Interviewer: The target is a type II toxin-antitoxin system MqsR family toxin from Bacillales: MSLSLQQQLLEFVKKDQVKKFLDRLRKLDVTFTFDREDESRNRDTMTKLGLMETKEVYDIIRILEYTDYSSGPEENTSPYAPKFFKDGEVWKFGKVVKGLVELEVYIKVCFKEHKGKGYTACISFHEPHSKINYPLK

The starting nanobody, numbered sequentially along its chain, is: QVQLQESGGGLVQPGGSLRLSCAASGSDLDFNYMGWYRQAPGKQRELVAAILSDGNTLYADSVKGRFTISRDNAKNTVYLQMNSLKPEDTAVYYCTALDISNYRQYWGQGTQVTVSS

Structure prediction before any mutation:
């Protein structure tokens, strides 16, 4: 089904927004801070893939492309998010990660600008609860 | 801030041509896209054509092959060449631009195009 003209324009604009966010993300140090409810799922996913260190998760996040985008920016509504990031914005992605096995991974990143500097945290890195939508794929 | 000023509208007979211009002035004139919407009496405003920051263009099906959008970056001006005009093209044409950094939408005041014998 073809997209309406208005929808084509909106997709171009969103693609640009996501590309700019990913460019900023690649320039920042990403901290690895899990929501408490996700902690075991995040660690289980890392174990299944054979990822031993958070640096390896960083490397995956840094190669995200706009086609991996799922949703955002959104308000951070997690009651378990790190306090520093509770007023940040949330961006959600999906990516098929190839490690010891190949898994589709749901990735949630929180971004905050504070005193002219950008800060990011990976909050979720686990197999999805439900189908991931990729509106820019 | 940004101001958009349209010109080039008017009265033309069916089959005629018009060229609309939209000059952008102000600070930070870098846009994700510039484009044209139109609104006929009693109808909702509709997108007619857009020229994107990557150089690609989009056209409504109703104007493809008859209208051409172009941009002169040195003048910060977008043009809509309208050929083979039909009475159904009668509308107020509005220029628009979207700021590339903050995604603020700017609109012109509109220019009337009337296609009538």
């Amino acid at each position: 089904m073809s997209l309406s003209l208005q929808q084509q324009l909106l997709e171009f604009v969103k693609k640009d927004q996501v590309k700019k966010f990913l460019d900023r993300l690649r320039k920042l140090d990403v901290t690895f801070t899990f929501d408490r409810e996700d902690e075991s799922r995040n660690r289980d996913t890392m174990t299944k893939l054979g990822l031993m260190e958070t640096k390896e998760v960083y490397d995956i996040i840094r190669i995200l492309e706009y086609t991996d985008y799922s949703s955002g920016p959104e308000e951070n509504t997690s009651p378990y998010a790190p306090k520093f990031f509770k007023d940040g914005e949330v961006w959600k992605f999906g990516k098929v990660v190839k490690g010891l096995v190949e898994l589709e991974v749901y990735i949630k990143v929180c971004f905050k600008e504070h005193k002219g500097k950008g800060y990011t945290a990976c909050i979720s890195f686990h197999e999805p609860h439900s189908k991931i939508n990729y509106p820019l794929k | 801030q940004v101001q958009l000023q349209e010109s080039g509208g008017g009265l033309v007979q069916p089959g005629g041509s018009l060229r609309l211009s939209c000059a952008a002035s102000g600070s930070d004139l870098d846009f994700n896209y510039m484009g044209w919407y139109r609104q006929a009496p009693g109808k909702q405003r509709e997108l007619v054509a857009a020229i994107l920051s990557d150089g690609n263009t989009l056209y409504a099906d109703s104007v493809k092959g008859r209208f051409t959008i172009s941009r002169d970056n040195a003048k910060n001006t977008v043009y809509l060449q309208m050929n083979s005009l039909k009475p159904e093209d009668t509308a107020v044409y509005y220029c628009t631009a979207l700021d590339i950094s903050n995604y603020r939408q700017y609109w012109g005041q509109g220019t009337q195009v009337t296609v009538s014998s």

Designer: All structures and outcomes here are computed predictions, with no binding measurements behind them.

Interviewer: The first trial edits the binder's CDR2: S to G at position 53, which grazes target F12, and L to V at position 58, which rests against target L5, Q8 and L9. What happens?

Designer: Computed binding goes down sharply, and no reliable pose emerges. Valine may be too short, or glycine may loosen the loop.

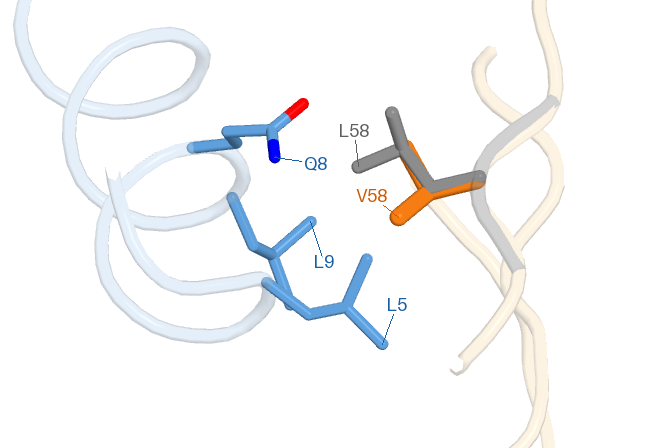
L to V at position 58, overlaid on the baseline pose, with the old side chain gray, the new orange, and target L5, Q8 and L9 blue. Dashes in these pictures mark polar contacts in a single prediction; the text follows the consensus of the predictions, so the two can differ.

Interviewer: What about N to L at position 32 and Y to E at position 33, in CDR1? The asparagine touches target F12 and V13 and hydrogen-bonds to D16; the tyrosine covers target L9 and V13.

Designer: Predicted binding is greatly reduced, with no dependable placement. Leucine cannot make that hydrogen bond, and glutamate probably suits the hydrophobic patch poorly.

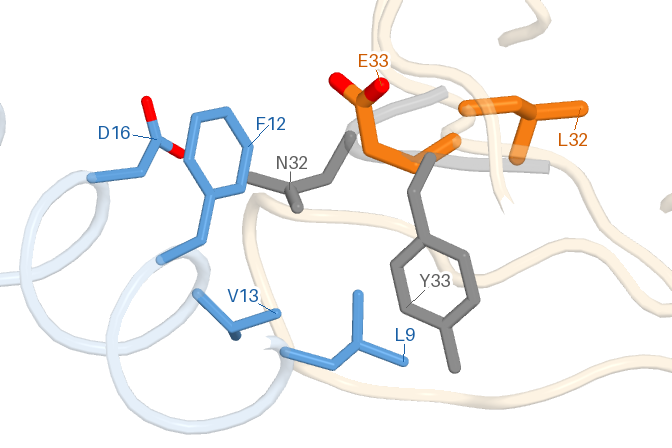
N to L at position 32 and Y to E at position 33, overlaid on the baseline pose by target L9, F12, V13 and D16.

Interviewer: And L to Q at position 52, a CDR2 contact with target F12, plus L to I at position 58, against target L5, Q8 and L9?

Designer: The pair is predicted to be strongly deleterious, leaving the pose uncertain. Added polarity or altered branching could spoil the packing.

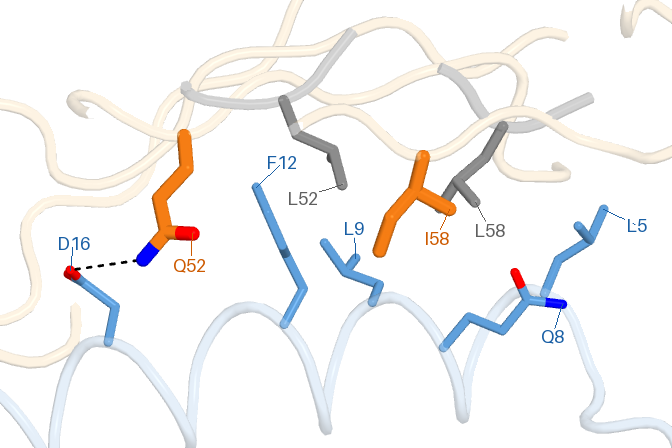
L to Q at position 52 and L to I at position 58, near target L5, Q8, L9 and F12.

Interviewer: Take N to D at position 32, which bonds to target D16, and L to I at position 98, a CDR3 contact with target V13.

Designer: Computed binding goes far down, without a convincing pose. The new aspartate may repel target D16.

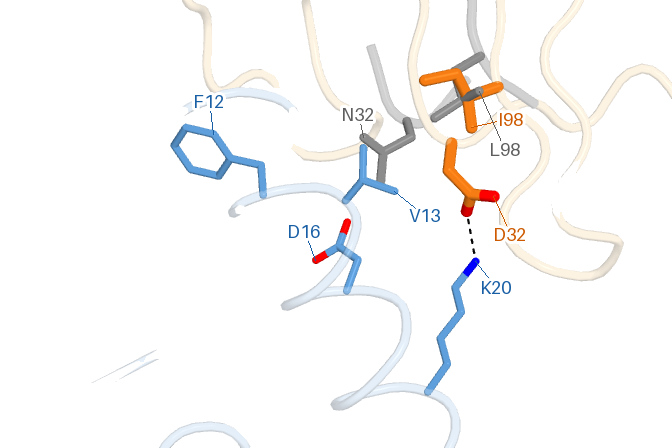
N to D at position 32 and L to I at position 98, near target V13 and D16.

Interviewer: Now CDR3 gets I to Q at position 100 and Y to R at position 103. The isoleucine has a backbone hydrogen bond with target K20; the tyrosine touches target V13 and Q17, bonding to D16 and the Q17 backbone.

Designer: Predicted binding is improved, and this becomes the baseline. Glutamine lies against target Q17 and K20, while arginine touches target Q17 and P73 and forms a salt bridge with E89. Binder D30 now pairs with target K20 and binder S53 bonds to target D16, though binder N32 leaves target F12. The complementary charges plausibly help, but neither edit can be credited alone.

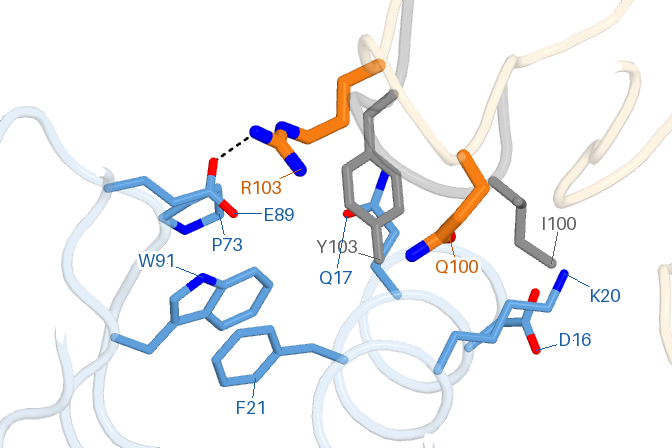
I to Q at position 100 and Y to R at position 103, with the old binder overlaid on the new pose, near target Q17, K20, P73 and E89.

Interviewer: How about N to L at position 32, the partner of target D16, with L to V at position 52, on target F12?

Designer: Predicted binding is much reduced. Leucine touches target V13, and valine target F12 and D16. Losing both the asparagine's hydrogen bond and the salt bridge to target K20 may explain it.

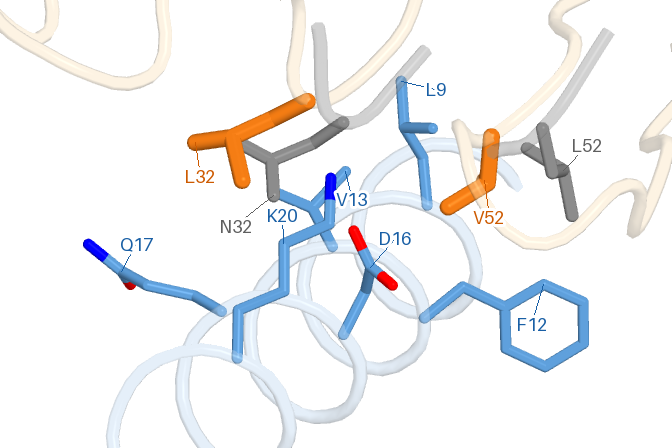
N to L at position 32 and L to V at position 52, near target F12, V13 and D16.

Interviewer: Suppose L to V at position 52, on target F12, comes with L to S at position 58, on target L5 and L9?

Designer: Computed binding goes down. The binder sits differently, with valine on target V13 and serine touching target F12 and bonding to D16. The smaller side chains probably cannot hold the earlier arrangement.

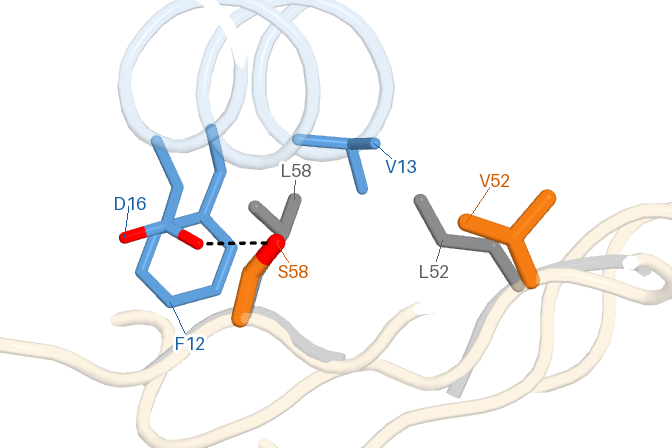
L to V at position 52 and L to S at position 58, with the old binder overlaid on the new pose, near target F12, V13 and D16.

Interviewer: And N to Y at position 32, bonded to target D16, plus L to Y at position 58, against target L5 and L9?

Designer: That is predicted to be highly deleterious. The pose changes: binder Y32 has no stable contact, and binder Y58 meets target F12. The rings may not fit the earlier arrangement.

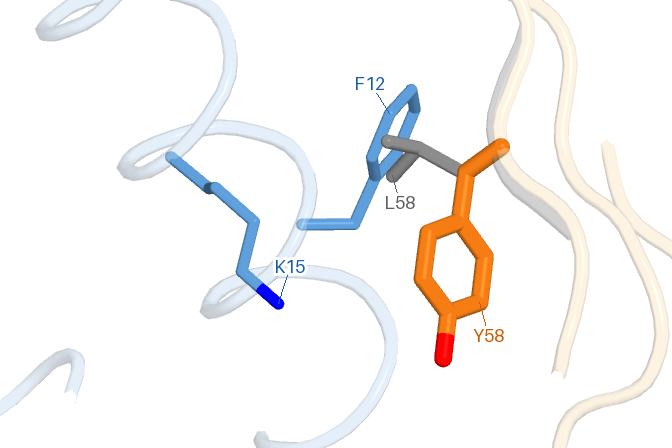
L to Y at position 58, with the old binder overlaid on the new pose, near target F12 and K15.

Interviewer: What of Y to L at position 59, in CDR2 and grazing target L5, with Q to N at position 100, against target Q17 and K20?

Designer: Computed binding goes up substantially, so both edits enter the baseline. Leucine still only brushes target L5, and asparagine keeps target K20. These contacts don't explain the gain.

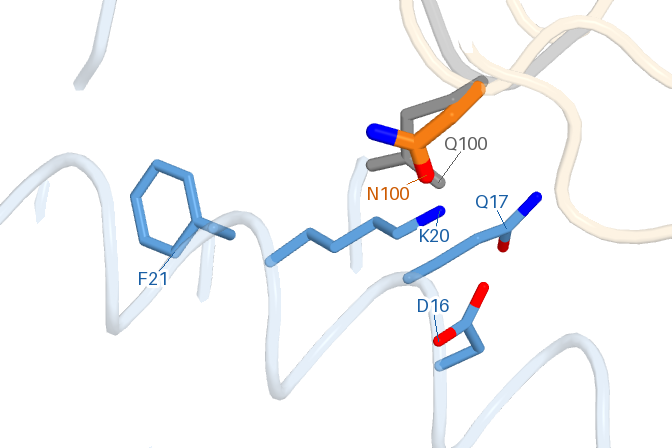
Q to N at position 100, near target Q17 and K20.

Interviewer: Next is Y to F at position 33, on target L9 and V13, with D to T at position 54, a CDR2 contact with target F12.

Designer: Predicted binding is sharply reduced. Both keep their partners, but binder D30 and S53 lose their polar links to target K20 and D16. Those indirect losses may outweigh new CDR3 contacts.

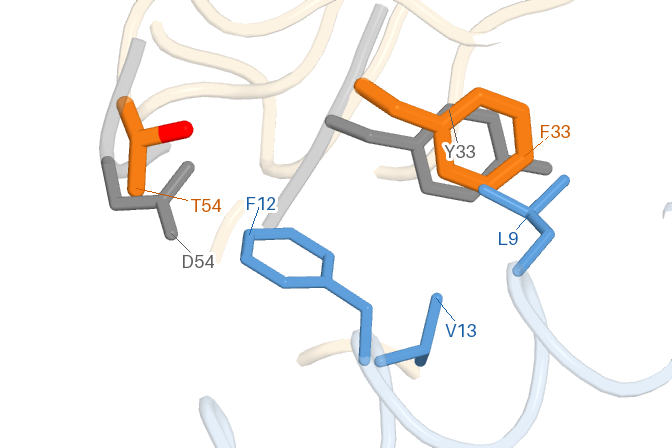
Y to F at position 33 and D to T at position 54, near target L9, F12 and V13.

Interviewer: Consider N to L at position 32, contacting target V13 and D16, and D to L at position 54, on target F12.

Designer: Predicted binding is reduced. Binder L32 touches target V13 and Q17; binder L54 touches target K19 and D16, with a backbone hydrogen bond to the latter. Extra packing apparently cannot replace the asparagine's bond and binder N100's lost contact with target K20.

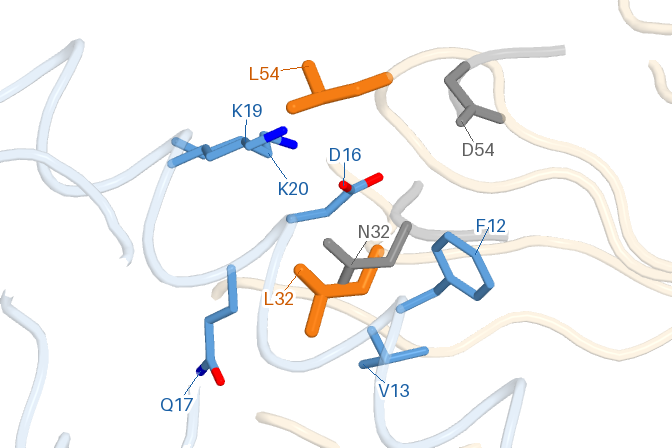
N to L at position 32 and D to L at position 54, near target V13, D16, Q17 and K19.

Interviewer: What follows S to V at position 53, bonded to target D16, and N to L at position 100, against target K20?

Designer: Computed binding goes down steeply. Valine meets target F12, and leucine target D16 and Q17. The serine's bond and the salt bridge to target K20 disappear, suggesting this region prefers polar partners.

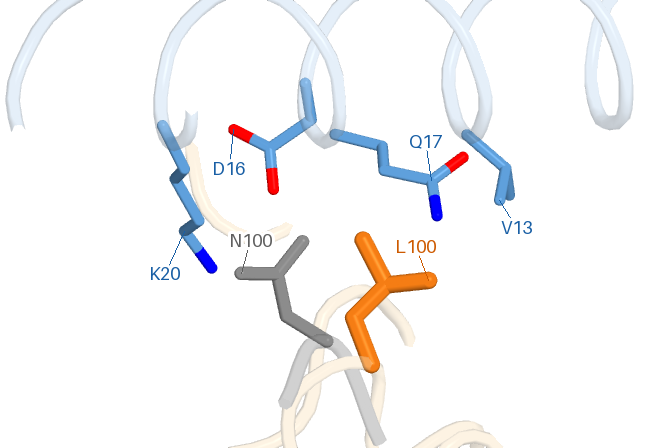
N to L at position 100, near target D16, Q17 and K20.

Interviewer: And N to W at position 32, contacting target V13 and D16, with R to Y at position 103, contacting target P73 and E89?

Designer: This is predicted to be very deleterious, and no trustworthy pose results. Tryptophan may crowd the helix, and tyrosine cannot form the salt bridge.

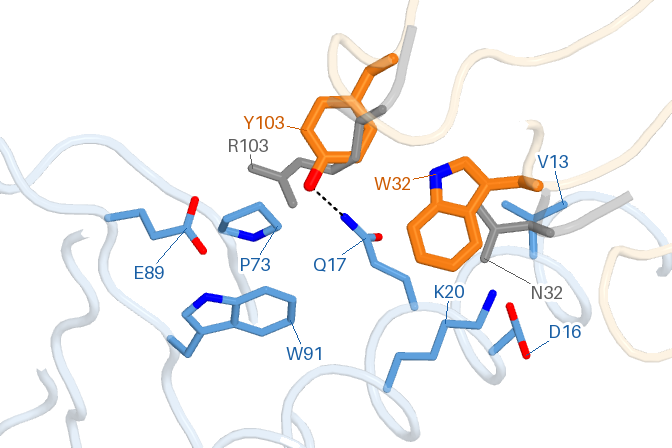
N to W at position 32 and R to Y at position 103, near target V13, D16, P73 and E89.

Interviewer: How does N to A at position 32 fare with L to V at position 58? The asparagine meets target V13 and D16, the leucine target L5, Q8 and L9.

Designer: Predicted binding is heavily reduced, with the placement unresolved. Shortening both probably sacrifices a hydrogen bond and hydrophobic reach.

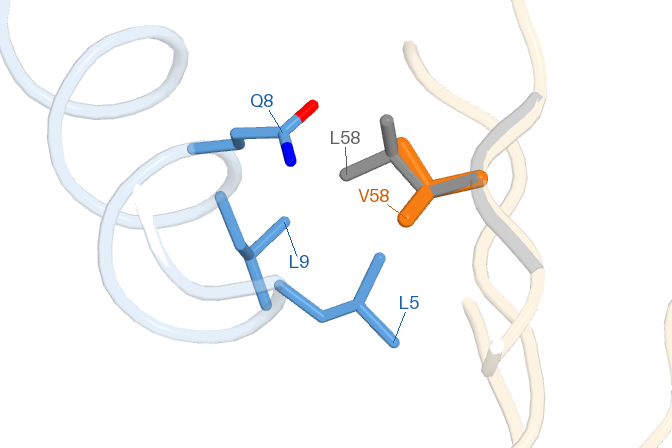
L to V at position 58, overlaid on the baseline pose by target L5, Q8 and L9.

Interviewer: Then D to Q at position 30, CDR1's salt bridge to target K20, and L to F at position 52, on target F12?

Designer: Computed binding goes down markedly. Phenylalanine reaches target L9 and F12, but glutamine has no lasting contact, and binder S53 loses its bond to target D16. The missing charge pair may matter.

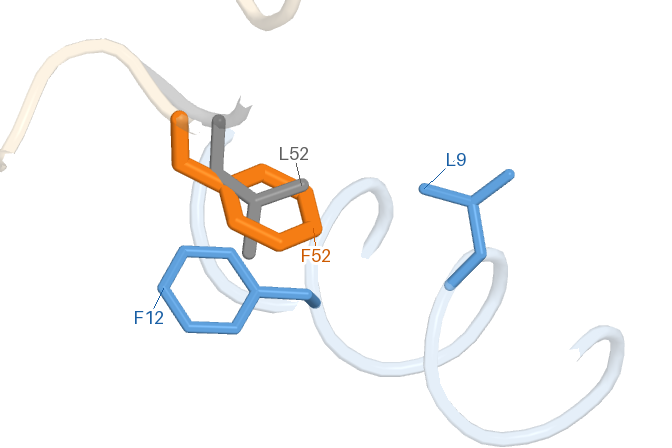
L to F at position 52, near target L9 and F12.

Interviewer: What about L to V at position 58, on target L5, Q8 and L9, with R to N at position 103, on target P73 and E89?

Designer: The combination is predicted to be strongly deleterious, with no clear pose. Lost reach and lost charge could both contribute.

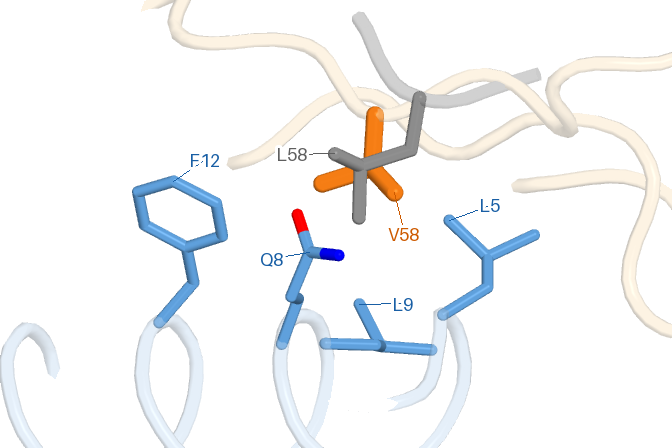
L to V at position 58, near target L5, Q8, L9 and F12.

Interviewer: And F to L at position 31, in CDR1 and skimming target K20, with R to D at position 103, on target P73 and E89?

Designer: Predicted binding is greatly reduced. Leucine makes no persistent contact, and aspartate hydrogen-bonds to target Q17. Reversing the charge removes the salt bridge, a likely cost.

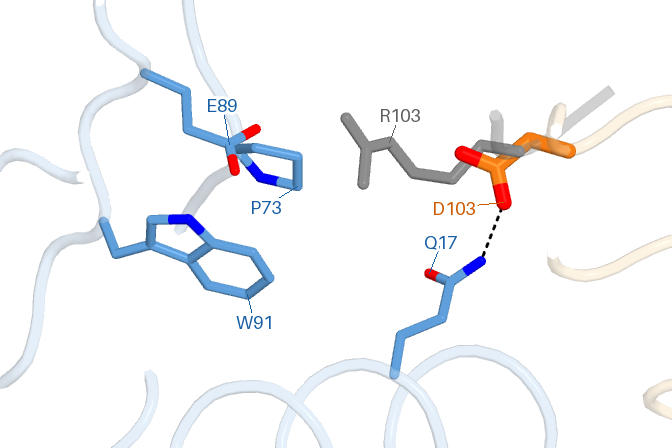
R to D at position 103, near target Q17, P73, E89 and W91.

Interviewer: Which design comes out best?

Designer: The baseline carrying L59, N100 and R103, with a confidently modelled interface and predicted binding far above the start: QVQLQESGGGLVQPGGSLRLSCAASGSDLDFNYMGWYRQAPGKQRELVAAILSDGNTLLADSVKGRFTISRDNAKNTVYLQMNSLKPEDTAVYYCTALDNSNRRQYWGQGTQVTVSS

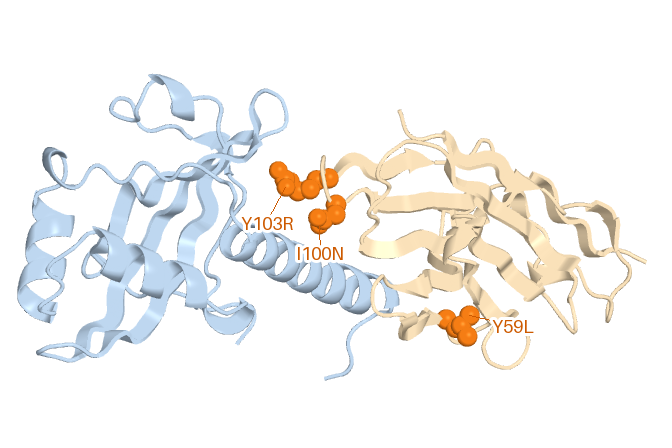
The whole complex, with the target pale blue, the binder pale orange, and side chains that differ from the start as orange spheres.

Interviewer: What does this target want from a binder?

Designer: The predictions favor hydrophobic cover for the target's helical L5, L9, F12 and V13, supplied by binder Y33, L47, L52, L58 and L98, with binder D54 also against F12. Around that, they favor hydrogen bonds from binder N32 and S53 to target D16, and from binder Y37 to target Q6. Charges should be complementary: binder D30 faces target K20, which the small, polar binder N100 also touches, and binder R103 faces target E89.

They disfavor replacing binder N32, reshaping the leucines at 52 and 58, or giving up either salt bridge, even for extra packing. Since the edits all come in pairs, each single-position preference remains an inference.